A nanobody against an MpsC domain protein from Leptolyngbyaceae

The nanobody covered a mostly helical surface of its target, the Na+-translocating membrane potential-generating system MpsC domain-containing protein from Leptolyngbyaceae. There, glutamines and charged residues accompanied a hydrophobic patch of proline, valine and leucines.

Target sequence: MEGTVSNPPIVSSAASSSTASQTAGQLEREISQKMQALYKQQLGHQPGKVSCQLFDATLVVVLEDSITQPEQLLLEKGQTKLAEQVRADLSQAMMSPVKSLIESILNVEVLDLLSDATIKTKRTGIIAVLSHTPEVRNPEAIPKIKK

Starting nanobody (VHH): QVQLQESGGGLVMTGGSLRLSCAVSGRPFSAIFVAWFRQAPGKEREFVSGMMLAIGKTYSADSVKDRFTISRDKTKNTVYLQMNSLKPEDTAVYYCAAFIRVRLPGSGDYIEKLYWGQGTQVTVSS

Structure prediction before any mutation:
């Protein structure tokens, strides 16, 4: 194995090197799809669109239309404080399954998981701090944070 | 078809107690949220108490907090509302409501659908 930044290396033995089988885009799409399914399974409401992006060793996820129908009903019936309480409780309950999903797909540890939602605009934002940048077939496709 | 049927309403003295029941039938796939609402004459239907089933937490309107308790018996597919320390202002028709996942034909996907019961009258006399 030669060079620092070069074309894919020549495998030097019977064992395949640790070359990842998926691109960053493939992993991001898998997370988006499985996150959508996870919210449907756990909370009974499927978000409309899930977007995510790797940045260095950080994953950013945005869920559109992520507020459940019971929360909307509470808002419609003038129970804004209860709707906010439900949202906070649901967000907390989702922390462990979301962490597990990200770890299983990216094969890294999630060191920190930050989440918040806006009921009025029906968005959920998630930031996952990862132990290291995931191994991908196209590592140059992962934007890096400038220092 | 999913149906909700309330029972347990009636006439009770101020300070008394009642337990309302809501039987869920029609082979619902799974409930997401179960709740009680009420409607007094000339007023809009208002939220009373509800439960998010995924997390097992309950939520109650301030006017009934600490007097009313929602609960569920999974084995009987039944939702209850225990009403204590009843007041004349609690007089209303009480409705059971549930968001239930129902299977879409031919796809294996589900939608969330809101169902209402027919209501049961609660009258609290002084």
């Amino acid at each position: 194995m030669e060079g620092t930044v070069s074309n894919p290396p020549i495998v030097s033995s019977a064992a395949s090197s640790s070359t990842a089988s998926q691109t960053a885009g493939q992993l991001e799409r898998e997370i988006s799809q499985k996150m959508q399914a996870l919210y449907k399974q756990q909370l009974g409401h499927q978000p409309g669109k899930v977007s995510c992006q790797l940045f260095d060793a950080t994953l950013v996820v945005v869920l559109e239309d992520s507020i459940t129908q019971p929360e909307q009903l509470l808002l419609e019936k003038g129970q804004t404080k209860l709707a906010e309480q439900v949202r906070a409780d649901l967000s907390q309950a989702m922390m462990s399954p979301v962490k597990s999903l990200i770890e299983s797909i990216l094969n890294v540890e999630v060191l920190d998981l930050l989440s918040d939602a806006t009921i009025k605009t029906k968005r959920t934002g998630i930031i996952a701090v990862l132990s290291h940048t995931p191994e991908v077939r196209n590592p140059e496709a992962i934007p890096k944070i400038k220092k | 078809q999913v149906q909700l049927q309330e029972s347990g309403g009636g006439l009770v003295m101020t300070g008394g107690s009642l337990r309302l029941s809501c039987a869920v039938s029609g082979r619902p796939f799974s409930a997401i949220f179960v709740a009680w609402f009420r409607q007094a004459p000339g007023k809009e239907r208002e939220f009373v108490s509800g439960m998010m089933l995924a997390i097992g937490k309950t939520y109650s309107a301030d006017s009934v907090k600490d007097r009313f308790t929602i609960s569920r018996d999974k084995t009987k597919n039944t939702v209850y509302l225990q009403m204590n320390s009843l007041k004349p202002e609690d007089t209303a028709v009480y409705y059971c409501a549930a968001f239930i996942r129902v299977r879409l034909p031919g796809s294996g996907d589900y939608i969330e659908k809101l169902y209402w019961g027919q209501g049961t009258q609660v009258t609290v006399s002084s």

Numbering is sequential along each chain and follows no antibody scheme. The target's Pro70, Leu73, Leu74, Leu82, Val86 and Leu90 formed the patch, which met both CDR and framework residues. CDR2 also reached the target's Asp89, and CDR3 its Lys40, Gly44 and Gln69. All structures and binding outcomes here were predictions, with no experiment behind them. Each round modified the best design so far, called the parent sequence.

Round 1. F33I+M52Y+K57G+E112D altered all three CDRs. The binder's Phe33 and Met52 lay against target Pro70, with Met52 also reaching Val86 and Leu90. Its Lys57 formed a salt bridge with target Asp89, and its Glu112 hydrogen-bonded to Gln69 and the His45 backbone. Predicted binding was far weaker, and the variant could not be placed reliably. Lost polar contacts or disturbed packing may have been responsible, but no substitution could be singled out.

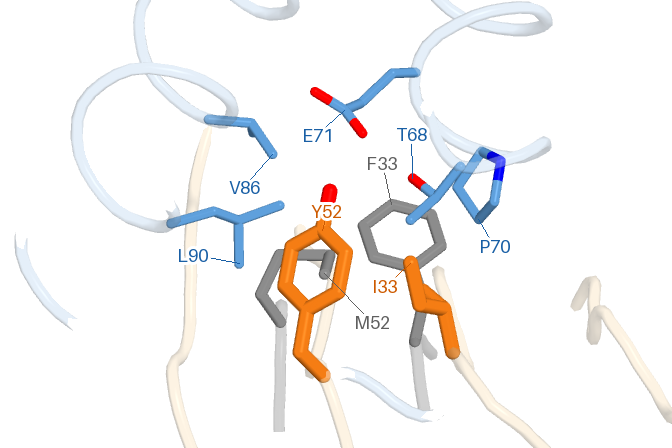
M52Y and F33I near target Pro70, Val86 and Leu90, with old side chains in gray, new ones in orange and target residues in blue. Here and below, any dashes link polar atoms that lie close in one sampled model; the text follows the consensus of the predictions, so the two can differ.

Round 2. In I55T+F99N+Y110F+E112V, Ile55 had touched target Asp89 and Leu90, Phe99 had covered target Gln69, Pro70 and Leu73, Tyr110 had rested on target Lys40, and Glu112 had made the bonds just described. Predicted affinity rose, and this became the parent sequence. Thr55 only grazed the target, Asn99 kept Gln69 and Pro70, and Val112 sat against Gly44 and Gln69. Phe110 spread over target Lys40, Gln41 and Gly44, its backbone bonding to Lys40. CDR3 may have settled more comfortably, though the credit belonged to the set as a whole.

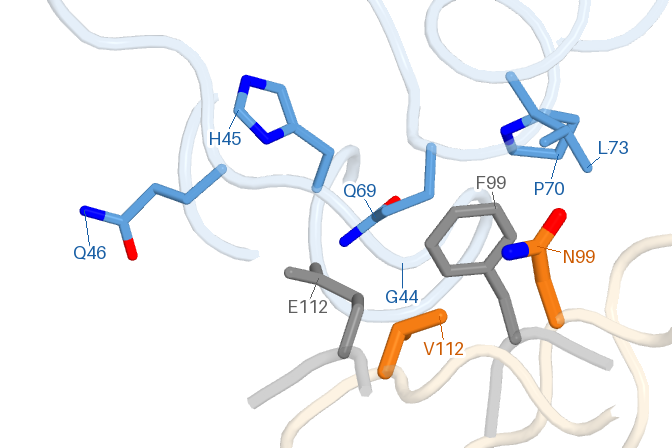
E112V and F99N with target Gly44, His45, Gln69, Pro70 and Leu73.

Round 3. F33Y added a hydroxyl to a CDR1 ring that now touched the target's Pro70, Leu73 and Leu74. This was predicted to be severely damaging, leaving no dependable model of the complex. The hydrophobic patch probably offered the hydroxyl neither room nor a bonding partner.

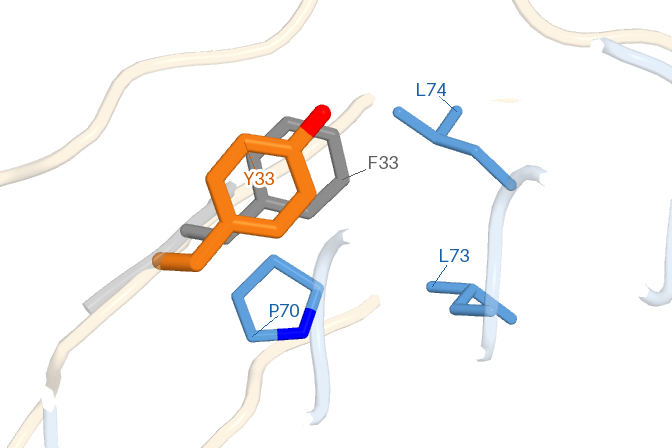
F33Y beside target Pro70, Leu73 and Leu74.

Round 4. Y59W replaced a CDR2 tyrosine that lay along the target's Leu82, Gln85 and Val86 and hydrogen-bonded to Asp89. The predicted effect was strongly negative, and no clear binding mode emerged. Tryptophan is bulkier and lacks the hydroxyl, so it likely could not reproduce both the fit and the bond.

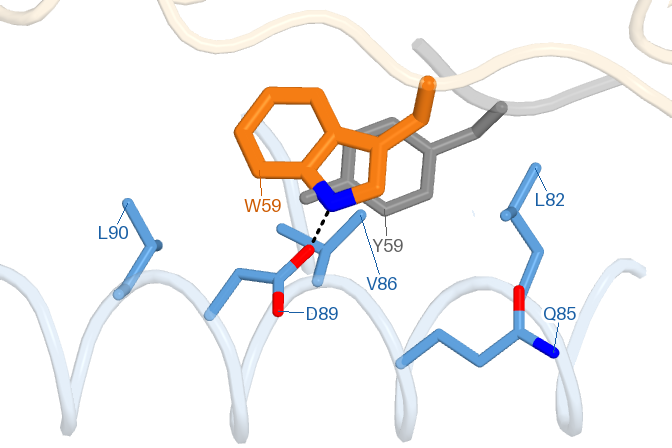
Y59W with target Leu82, Gln85, Val86 and Asp89.

Round 5. R101K shortened a CDR3 side chain that hydrogen-bonded to the target backbone at Gln41 and Gln42. Predicted binding was essentially unchanged, and the parent sequence was kept. Lys101 bonded to Gln41 alone, suggesting that a flexible, positively charged donor sufficed without reaching Gln42.

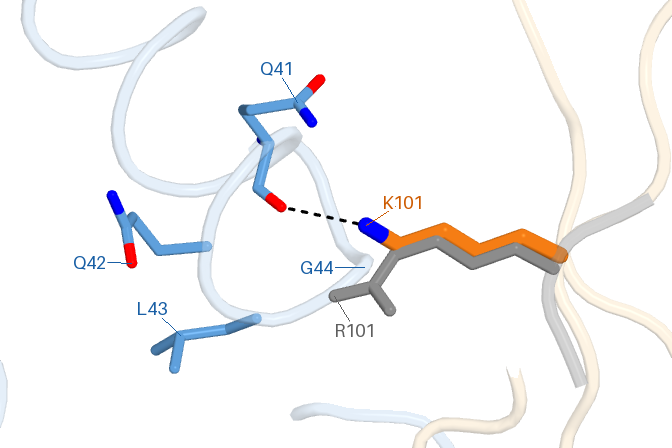
R101K beside target Gln41, Gln42, Leu43 and Gly44.

Round 6. M52T+N99T+D109W+F110L changed the binder's Met52 on the hydrophobic patch, Asn99 beside target Gln69 and Pro70, and Asp109 and Phe110, which held target Lys40 by a salt bridge and by packing, respectively. Predicted affinity fell sharply, with no trustworthy placement. Losing the charge pair and shrinking hydrophobic side chains were both plausible causes.

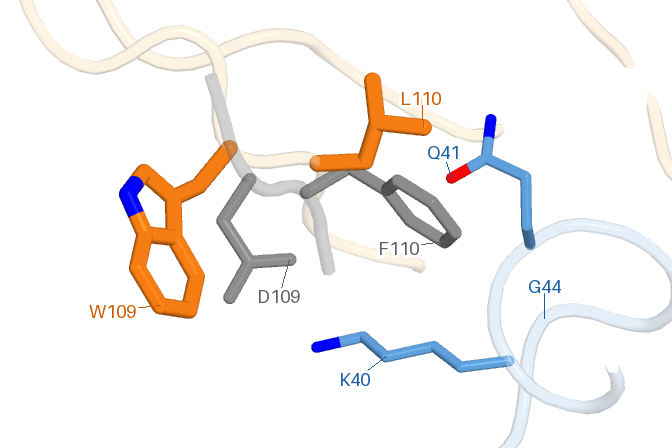
F110L and D109W, laid onto the parent's pose, near target Lys40, Gln41 and Gly44.

Round 7. Before I32L+Y59F+D109G+V112I, Ile32 touched target Pro70 and Val112 touched target Gly44 and Gln69, while Tyr59 and Asp109 paired with the target's Asp89 and Lys40. The combination was predicted to be very damaging, and its orientation was uncertain. It removed the groups that bonded to Asp89 and Lys40, which may have loosened separate parts of the interface at once.

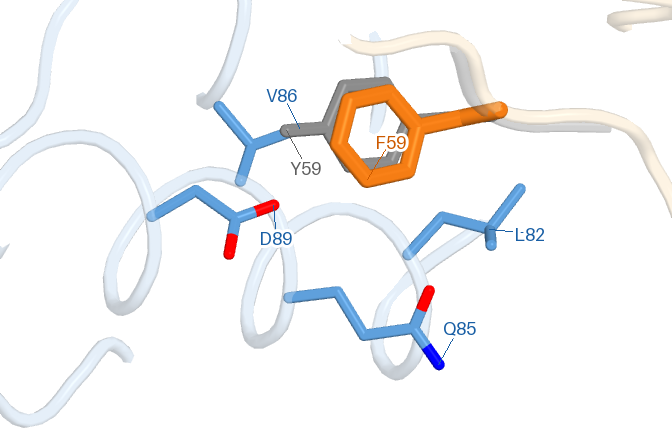
Y59F, laid onto the parent's pose, with target Leu82, Gln85, Val86 and Asp89.

Round 8. A31L enlarged a CDR1 residue that had no consistent contact with the target. It was predicted to be tolerated, without benefit, and was not carried forward. Leu31 also found no lasting partner, so the added bulk presumably had nothing to act on.

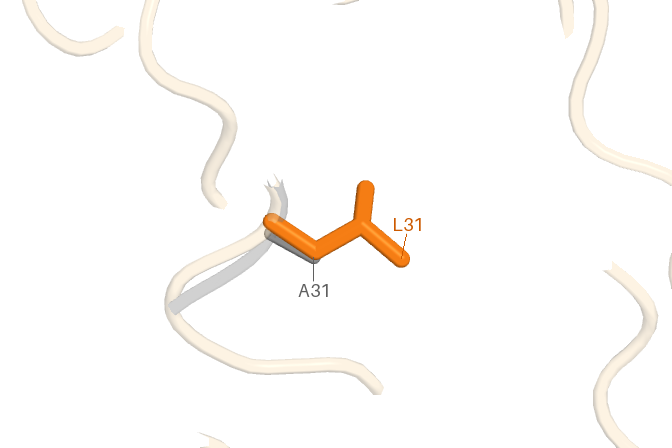
A31L, with no target residue near enough to be drawn.

Round 9. L114W put a large ring in place of a CDR3 leucine that touched the target's Leu73. Predicted binding was stronger, and the variant became the parent sequence. Trp114 covered both Pro70 and Leu73, while the binder's Asn99 and the backbone of its Val112 gained hydrogen bonds to target Gln69. The broad indole probably buried more of the patch and steadied the loop, outweighing Phe33's lost contact with target Leu73 and Leu74.

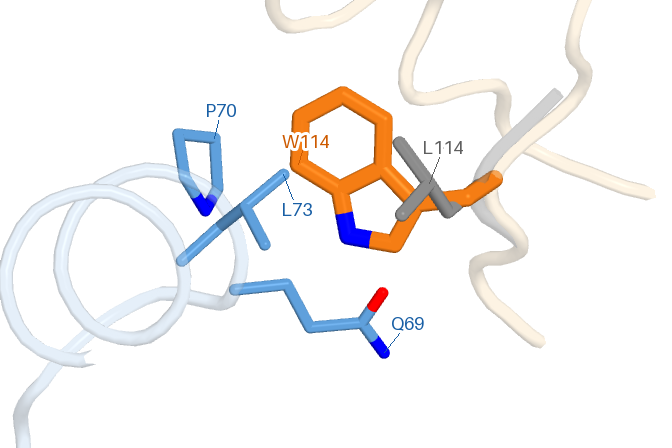
L114W with target Gln69, Pro70 and Leu73.

Round 10. V112I added a carbon to the valine lying against the target's Gly44 and Gln69. Predicted affinity fell. Ile112 kept Gln69 but touched His45 instead of Gly44, and the binder lost both Arg101's bonds to the target backbone and Asp109's salt bridge. In a tight spot, the extra bulk seemingly displaced other parts of CDR3.

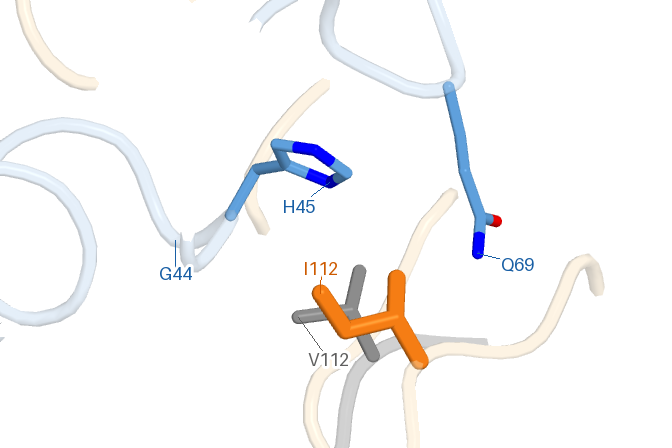
V112I beside target Gly44, His45 and Gln69.

Round 11. T55I+N99H+I100L+S107T involved Thr55, which skimmed target Asp89, Leu90 and Ala93, and Asn99, which bonded to target Gln69; the binder's Ile100 and Ser107 had no regular contacts. The predicted effect was negative. Ile55 met Asp89, and His99 touched Gln69 and Pro70 without the hydrogen bond. CDR3 also lost contacts with target Lys40 and Gln42, suggesting a loop shift that could not be traced to one substitution.

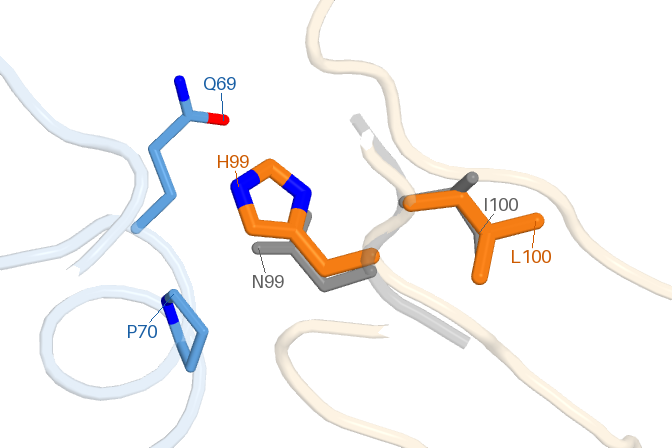
N99H and I100L with target Gln69 and Pro70.

Round 12. N99Q lengthened the side chain that bonded to the target's Gln69 and rested on Pro70. Predicted binding was much weaker, and no convincing complex formed. Since the amide was retained, the likely problem was its position, one methylene farther from the backbone.

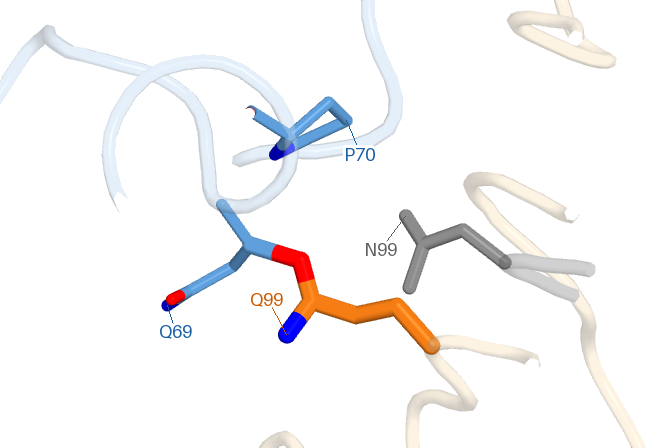
N99Q beside target Gln69 and Pro70.

Round 13. R101F exchanged the arginine bonded to the target backbone at Gln41 and Gln42 for an aromatic ring. The substitution was predicted to be damaging. Phe101 leaned on target Gly44, which the binder's Ile32 no longer touched, and the bonds were gone. As lysine had been tolerated, this position appeared to favor a hydrogen-bond donor or positive charge.

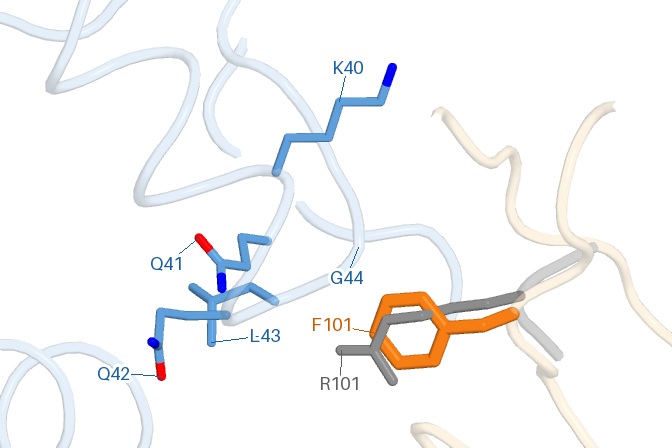
R101F with target Lys40, Gln41, Gln42 and Gly44.

Round 14. I32V+Y59R+N99P+F110L altered the binder's Ile32 and Phe110, both then touching target Gly44, along with Tyr59 and Asn99, the partners of target Asp89 and Gln69. Predicted affinity dropped steeply, and the binding geometry was unresolved. Proline may have distorted CDR3, although the loss of aromatic packing could equally have mattered.

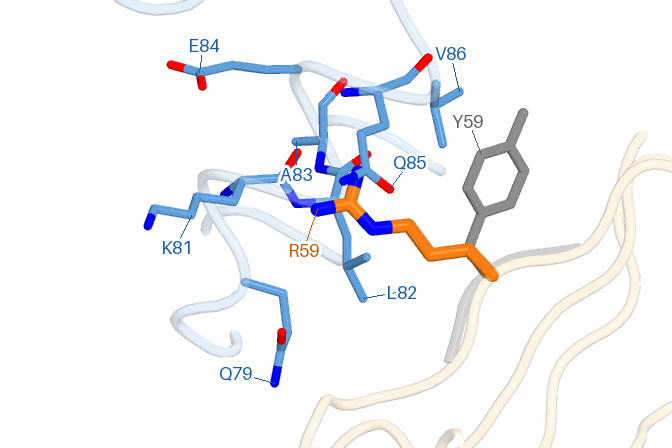
Y59R, laid onto the parent's pose, near target Leu82, Gln85 and Val86.

Round 15. T55V swapped a hydroxyl for a methyl on the residue that brushed the target's Asp89, Leu90 and Ala93. The predicted effect was neutral, so threonine stayed. Val55 made fuller contact with Asp89 and Leu90, but Ile32 lost target Gly44 and Phe37 lost target Lys77. Either these changes offset each other or packing here counted for little.

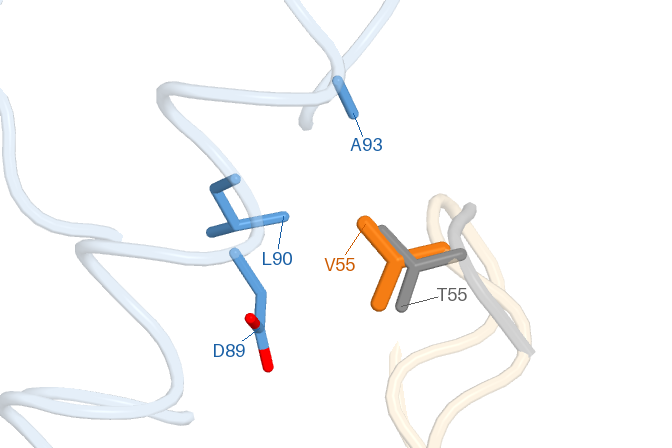
T55V with target Asp89, Leu90 and Ala93.

Round 16. F33I+Y59M+R101K+K113L replaced Phe33 on target Pro70, Tyr59 on the target helix bearing Asp89, Arg101 at target Gln41 and Gln42, and Lys113, which scarcely reached target Gln69. Predicted binding was far weaker, with no credible arrangement of the complex. R101K had been tolerated alone, so suspicion fell on the others, especially the loss of the aromatic rings.

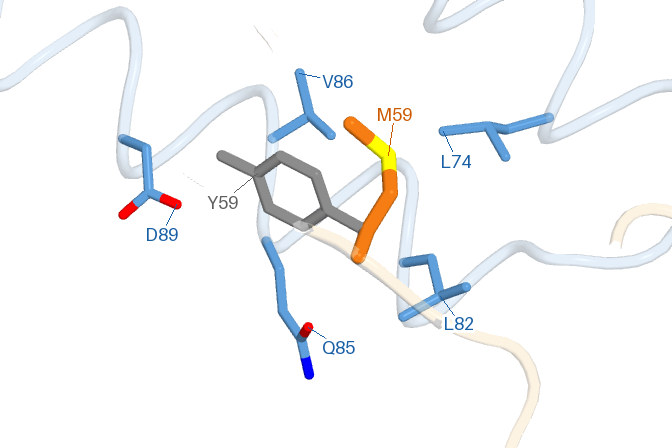
Y59M, laid onto the parent's pose, with target Leu74, Leu82, Gln85, Val86 and Asp89.

The best design was the parent sequence from round 9, which carried I55T+F99N+Y110F+E112V+L114W. Its interface was modelled with confidence, and its predicted binding was stronger than that of the starting nanobody.

Final sequence: QVQLQESGGGLVMTGGSLRLSCAVSGRPFSAIFVAWFRQAPGKEREFVSGMMLATGKTYSADSVKDRFTISRDKTKNTVYLQMNSLKPEDTAVYYCAANIRVRLPGSGDFIVKWYWGQGTQVTVSS

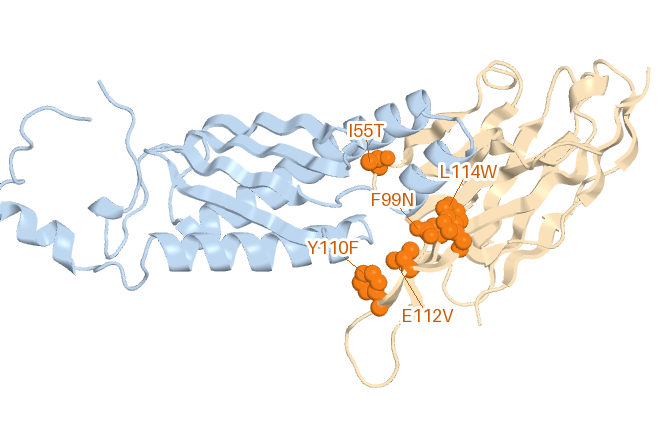
The whole final complex, with the target in pale blue, the binder in pale orange and side chains that differ from the start as orange spheres.

The predictions favored aromatic cover for the target's hydrophobic patch: the binder's Trp114 over Pro70 and Leu73, its Phe33 on Pro70, and its Tyr59 along Leu82 and Val86 with a bond to Asp89. Of the retained substitutions, only L114W was predicted to be advantageous in isolation. The binder's framework Phe37 and Phe47 also covered the patch but were never varied. Its Met52 and the salt-bridging Lys57 and Asp109 changed only in groups, leaving their individual worth uncertain.

Around target Gly44 and Gln69, the predictions favored compact binder residues, Asn99 and Val112, with Phe110 alongside and arginine or lysine at position 101 to bond to the target backbone. Binder positions 31 and 55 allowed some latitude. The changes to avoid, by these predictions, were a hydroxyl on Phe33, tryptophan at 59, longer side chains at 99 or 112, and a nonpolar ring at 101.